# Nanobody design against a RidA family protein from unclassified Rhodospirillaceae

Target sequence: MARIAYRGAEFDRSLCLRTDAGCAEGRRLTSERNRAIERRQLASDYQKSRSYAPAVVTEGGHIVWLAGILAPMDEHGESLANNFAGQVRCVFRKMARQLEEAGATLGDVVTMTAFITEVSDNTAFVELRKEFFDEEHYPASTLVTVKALNNPDALVEITATAVTA

Starting nanobody (both chains numbered sequentially): QVQLQESGGGLVQAGGSLRLSCAASGQTSSIGRMGWFRQAPGKEREFVALITRETGSPYYADSVQGRFTISRDNAETTVYLQMNSLKPEDTAVYYCAAELISSGGDSDEIDYWGQGTQVTVSS

Folding the sequences together gives this model.
Amino acid sequence: MARIAYRGAEFDRSLCLRTDAGCAEGRRLTSERNRAIERRQLASDYQKSRSYAPAVVTEGGHIVWLAGILAPMDEHGESLANNFAGQVRCVFRKMARQLEEAGATLGDVVTMTAFITEVSDNTAFVELRKEFFDEEHYPASTLVTVKALNNPDALVEITATAVTA
Amino acid sequence: QVQLQESGGGLVQAGGSLRLSCAASGQTSSIGRMGWFRQAPGKEREFVALITRETGSPYYADSVQGRFTISRDNAETTVYLQMNSLKPEDTAVYYCAAELISSGGDSDEIDYWGQGTQVTVSS
Repeated sequence: MARIAYRGAEFDRSLCLRTDAGCAEGRRLTSERNRAIERRQLASDYQKSRSYAPAVVTEGGHIVWLAGILAPMDEHGESLANNFAGQVRCVFRKMARQLEEAGATLGDVVTMTAFITEVSDNTAFVELRKEFFDEEHYPASTLVTVKALNNPDALVEITATAVTA
Repeated sequence: QVQLQESGGGLVQAGGSLRLSCAASGQTSSIGRMGWFRQAPGKEREFVALITRETGSPYYADSVQGRFTISRDNAETTVYLQMNSLKPEDTAVYYCAAELISSGGDSDEIDYWGQGTQVTVSS
């Protein structure tokens, strides 16, 4: 059995297993990140009716920088081509999973940029986004229609930034 | 182009009701949402209510939630604002507003405005 194949010494569970009782695992880092941050959205009722805030102010915490996420296929490998609502919902599910790996949730998202390929999907996007954010945690946002995305079946791509404790 | 025509404003005593109407004409299939803003003397124009044309999903400002109801006709070209339990604070010029489907998404720009109708609530 080659221990060398797991040169990931920093990820070596055997070191933690033998001395697991003394291992300062990521729980301690998670505990330090449980400190509350200040977060304040600056939005009128009209702006919230479009599921976004013109500005979000934060102080403290850790920043999670997300790359663009798209979903021409769902998490089971089934095509979402020509299914705008399905792609939006799948993008937000993917975003939530990526945020969970960083100790964050969708409510921690402070800003996003959404790229769509059909201008007639603007209203649908705004309405669908309401399913994933509450009114007190809408992010800042740019929603823009582009000529194309780099996957021809992609109808939406979203990049985002979150701030969490 | 879209044109908006309001009607139904007037004078009413506190606790009373009024119903406003706004008829849209022109390229109405380009409208995403329609509804109402208001402007009291010396104040900025503020959001009251919007309805999504295709789905009929309404959204209200906190100050009117539960007292005002926005609705639309079957043709989706006329919207109504039923205003109940009116207060002196509701006194304003009420403007019909339309957002196009093509407006900038997360922009707070209304694409078309009506001329406004005065609502006065006397105490």

All structures and binding changes here were predicted by computation, not observed in experiments.

## Trial 1: T52→V/Y59→F

When T52→V/Y59→F was introduced in CDR2, the complex was predicted to be tighter. T52 had only grazed target T123 and E127, whereas V52 packed against E127. F59 lost the tyrosine's hydrogen bond to target E135 but still lay against K48, S49 and E135. Nonpolar contact with the carbon stems of these side chains may have mattered more than the hydroxyls, though neither change was tested alone. The pair became the running best.

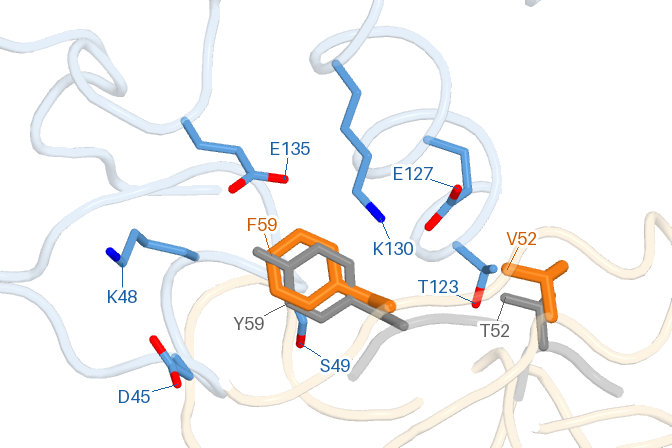
T52→V/Y59→F, with old side chains in gray, new ones in orange, and target residues including K48, S49, E127 and E135 in blue. Dashes in these pictures mark polar contacts in a single prediction; the description keeps to bonds found in a majority of the models.

## Trial 2: S57→M/I101→P

The predicted status of S57→M/I101→P was a greatly diminished affinity versus the running best, with no reliable placement on the target. S57 in CDR2 had merely brushed target E127, while I101 in CDR3 had packed against target S120. Proline may have bent the loop unfavorably, or methionine may have been too bulky. Both were dropped.

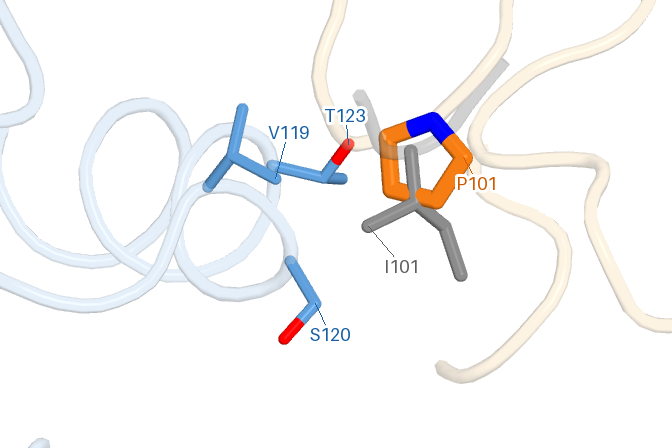
I101→P overlaid on the earlier pose, near target V119, S120 and T123.

## Trial 3: R33→W/D106→N

If R33→W/D106→N was applied, binding was expected to go down sharply, and no dependable complex emerged. R33 in CDR1 had hydrogen-bonded to both the side chain and backbone of target S49, despite the like charges of R50 and K130 nearby. Tryptophan could hardly reproduce those bonds. D106 in CDR3 had only skimmed target R50 and L143 in this model, but losing its charge may also have contributed. Neither change was kept.

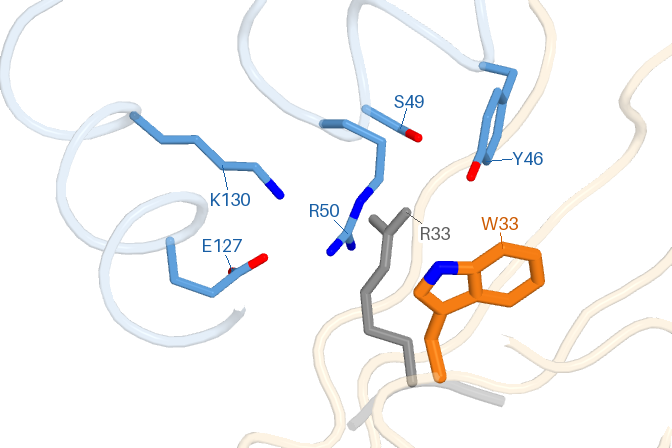
R33→W beside target Y46, S49, R50, E127 and K130.

## Trial 4: D106→F

In the presence of D106→F, predicted binding appeared greatly diminished. F106 gained a backbone hydrogen bond to target Y52, but binder E99 and D108 both stopped packing against target Y46. A large ring in place of a small acid probably displaced other parts of CDR3. The aspartate stayed.

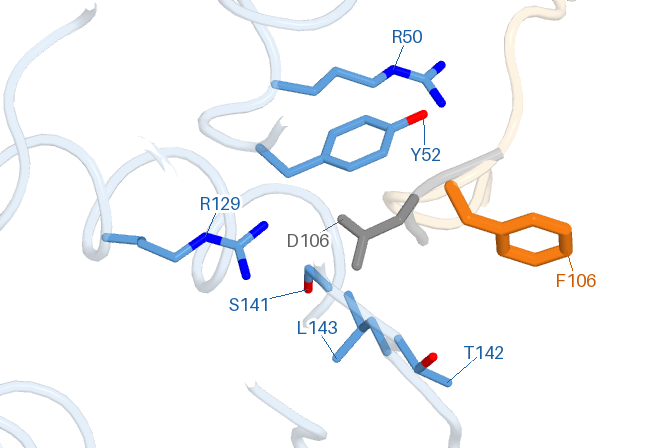
D106→F among target R50, Y52, R129, S141 and L143.

## Trial 5: I101→G

There was reason to expect that I101→G made binding weaker. The packing against target S120 disappeared, leaving only glancing contact with V119, N122 and T123. This position seemed to need a side chain to reach the target's helix, and glycine may also have loosened the loop. The change was discarded.

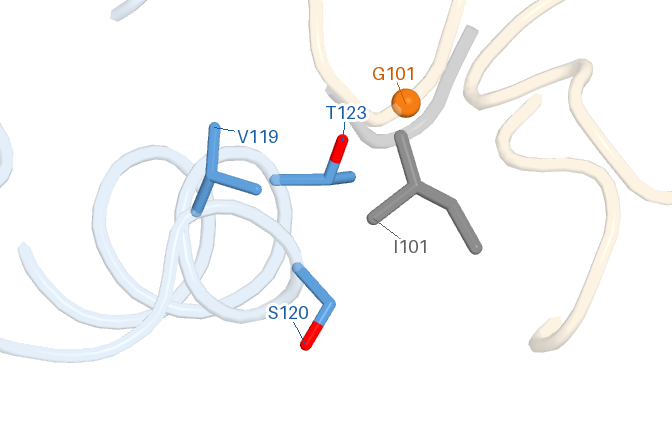
I101→G near target V119, S120 and T123.

## Trial 6: S57→A/I101→K/E109→Y

With S57→A/I101→K/E109→Y introduced, the modelled complex was tighter. A57, like the serine, made little contact with target E127. K101 preserved the packing on target S120, plausibly through its long carbon chain. In CDR3, E109 had scarcely reached target Y46, whereas Y109 hydrogen-bonded to it through the binder's backbone. No single change could be credited, and all three entered the running best.

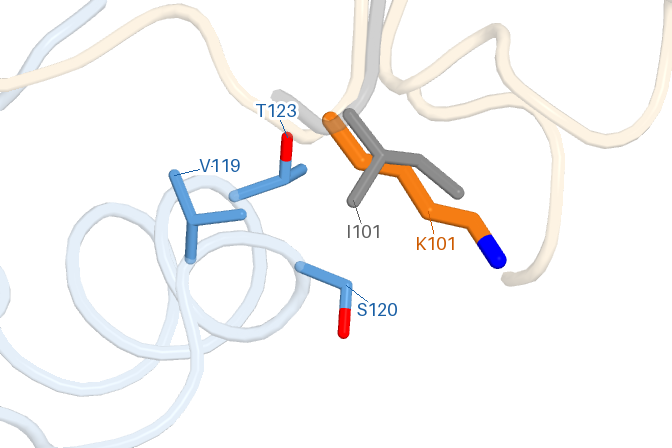
I101→K beside target V119, S120 and T123.

## Trial 7: S102→G/Y109→E

For S102→G/Y109→E, computed affinity was far below that of the running best. S102 in CDR3 had packed against target V119 and made a backbone hydrogen bond to N122, and glycine kept neither interaction. Restoring glutamate at 109 also removed the backbone bond to target Y46. CDR3 thus seemed to loosen at two points, though their shares of the loss were unclear. Both changes were dropped.

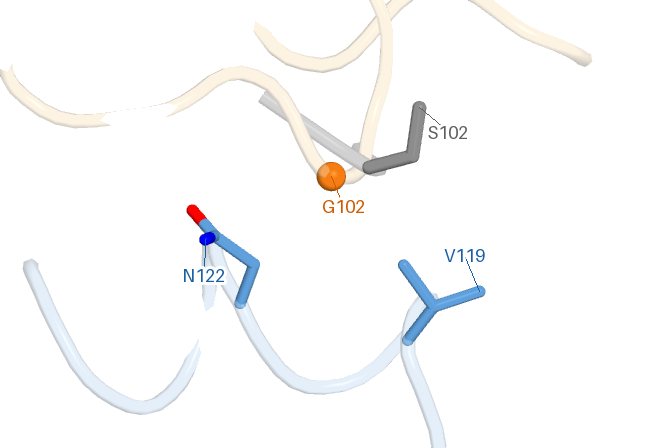
S102→G next to target V119 and N122.

## Trial 8: F59→M

If F59→M was applied, binding was predicted to go down. Methionine still packed against target S49 and reached K130, but gave up K48 and E135. A flat ring probably covered this patch better than a flexible chain did, and F59 was retained.

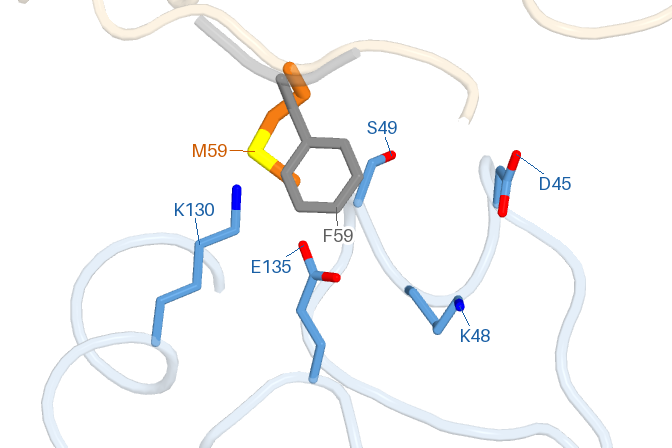
F59→M among target K48, S49, K130 and E135.

## Trial 9: G104→E/D108→S

In the presence of G104→E/D108→S, both in CDR3, modelled binding appeared diminished. G104 had lightly touched target R50, while E104 lay near N122 and L143 to T145 without engaging them. D108 had packed on target Q47 and hydrogen-bonded to Q47 and Y52, whereas S108 packed on R50 instead. Binder Y109 also lost its backbone bond to target Y46. The loop appeared to have rearranged, and the pair was not adopted.

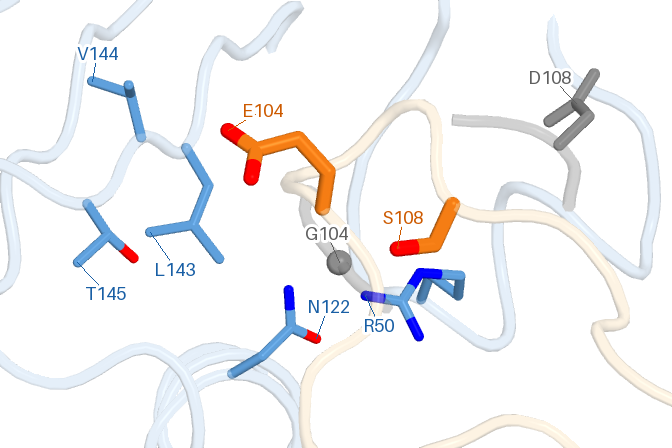
G104→E/D108→S, with the old binder overlaid on the new pose, near target R50, N122 and L143 to T145.

## Trial 10: D108→S

There was reason to expect that D108→S alone made binding stronger. Serine again traded the bonds to target Q47 and Y52 for packing on R50, and binder Y109 again lost its bond to target Y46. Those contacts did not readily explain the gain, although a small neutral residue may be easier to bury than an acid. The comparison pointed to G104→E as the liability in trial 9, perhaps because the loop needed glycine's flexibility there. This variant became the running best.

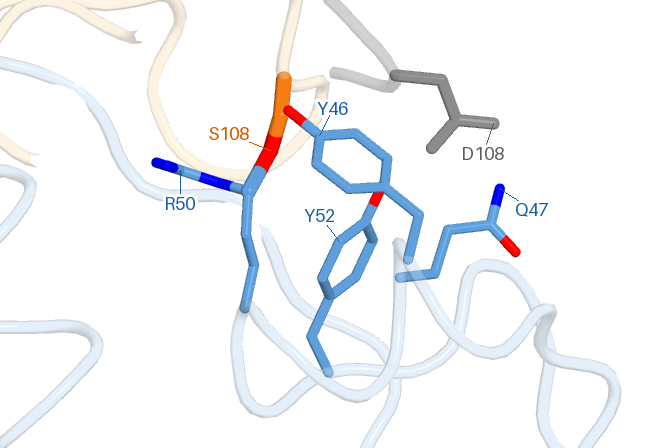
D108→S among target Y46, Q47, R50 and Y52.

## Trial 11: F59→M

When F59→M was introduced into this new background, the predicted complex was much weaker. Of the ring's three target partners, methionine kept only S49. In CDR3, G105 also lost its backbone hydrogen bond to target R50, and D106 lost its bond to the backbone of target L143. The ring may therefore have helped seat the whole binder, and it stayed.

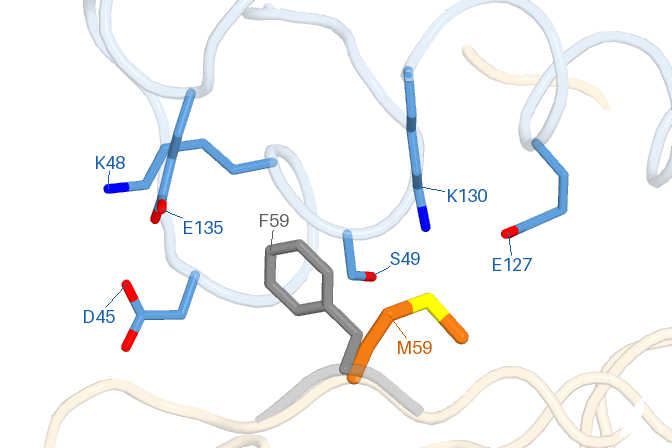
F59→M near target K48, S49, K130 and E135.

## Trial 12: S107→G

The status of S107→G was a large drop in predicted affinity, with no trustworthy binding arrangement. S107 had made only marginal contact with target Y52, so direct contacts did not account for the result. Another glycine may have left this stretch of CDR3 too mobile. Serine was retained.

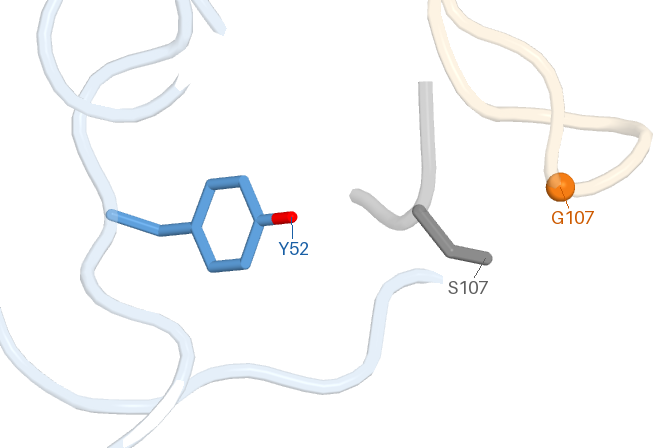
S107→G overlaid on the earlier pose, beside target Y52.

## Trial 13: G32→E/D106→Y

If G32→E/D106→Y was applied, binding was expected to fall steeply, and the binder could not be placed reliably. G32 in CDR1 had just brushed target T123. D106, however, was well anchored in the running best. It formed a salt bridge with target R129, packed on Y52 and S141, and hydrogen-bonded to S141, to the L143 backbone and, through its own backbone, to Y52. Tyrosine probably could not fit this polar site, echoing trial 4, although E32 may have contributed. Both changes were rejected.

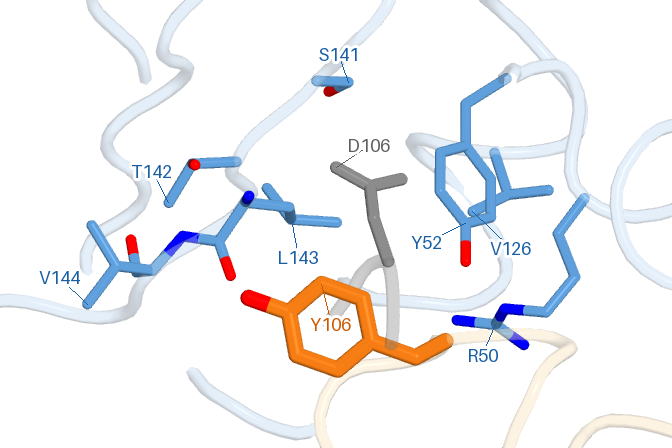
D106→Y overlaid on the earlier pose, among target R50, Y52, S141 and L143.

## Trial 14: S107→L/I110→V

With S107→L/I110→V present in CDR3, predicted binding appeared severely diminished, and no credible complex was found. Leucine added bulk where serine had hardly met target Y52, while valine shortened a side chain that had packed on target Y46. Together with trial 12, this was consistent with serine supporting the loop's shape, but the valine could also have been responsible. Neither was kept.

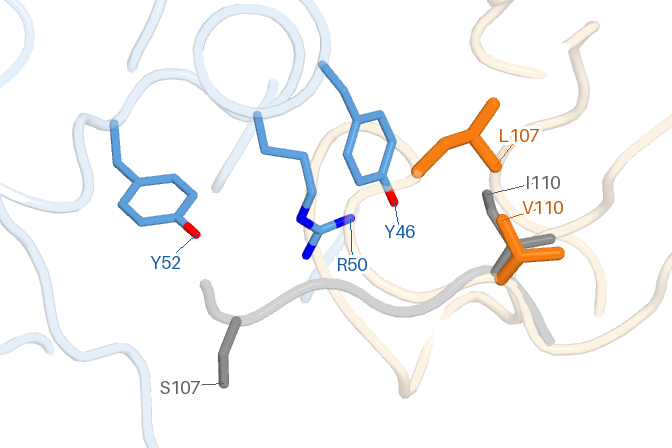
S107→L/I110→V overlaid on the earlier pose, near target Y46, R50 and Y52.

## Trial 15: S108→W/I110→V

There was reason to expect that S108→W/I110→V made binding far weaker, again without a convincing placement. Tryptophan may have been too large for the spot where serine met target R50. I110→V, shared with trial 14, may have thinned the packing on target Y46, but it was never tested alone. The running best was unchanged.

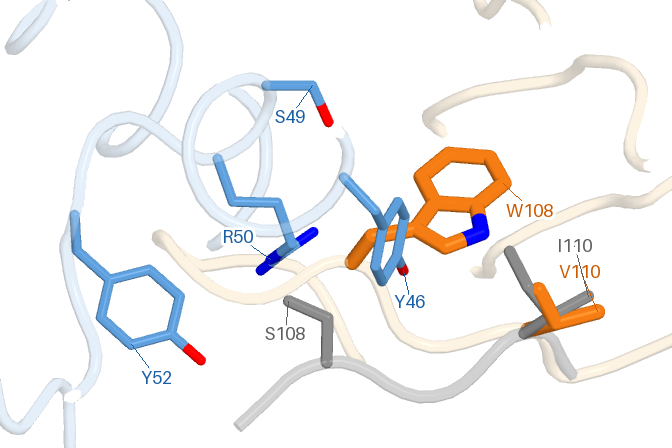
S108→W/I110→V overlaid on the earlier pose, near target Y46, S49, R50 and Y52.

## Final design

The best design, from trial 10, carried T52→V/S57→A/Y59→F/I101→K/D108→S/E109→Y. It was predicted to bind far better than the starting nanobody, with a confidently modelled interface.

Final sequence: QVQLQESGGGLVQAGGSLRLSCAASGQTSSIGRMGWFRQAPGKEREFVALIVRETGAPFYADSVQGRFTISRDNAETTVYLQMNSLKPEDTAVYYCAAELKSSGGDSSYIDYWGQGTQVTVSS

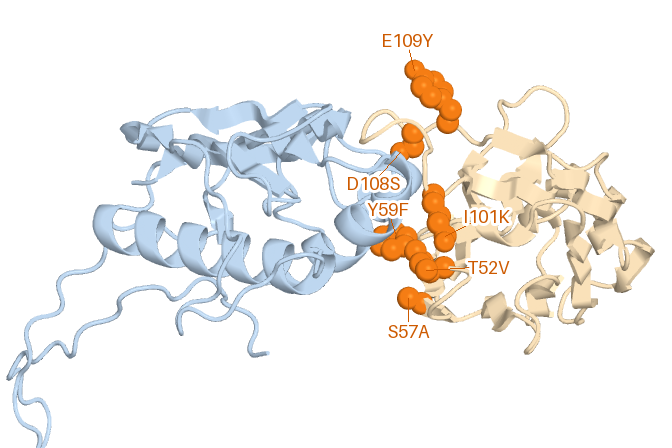
The final complex, with the target pale blue, the binder pale orange and side chains that differ from the start as orange spheres.

## What the target wants from a binder

The predictions favored enclosing target Y46 with hydrophobic side chains, here framework F37 and F47 together with L50 and I110. Binder E99 added a hydrogen bond to Y46 and a salt bridge to target R50, and R33 hydrogen-bonded to target S49. In CDR2, the favored residues were an aromatic ring at 59, across target K48, S49 and E135, and valine at 52, against target E127.

In CDR3, the predictions favored aspartate at 106 for the polar site formed by target Y52, R129, S141 and L143. They also favored a substantial side chain at 101 against target S120, and small residues around the aspartate: glycine at 104 and serine at 102, 107 and 108.

The clearest things to avoid were phenylalanine at 106, methionine at 59, glycine at 101 or 107, and glutamate at 104. Proline at 101, tryptophan at 33, added bulk at 107 or 108, and valine at 110 were also suspect, but appeared only in combinations.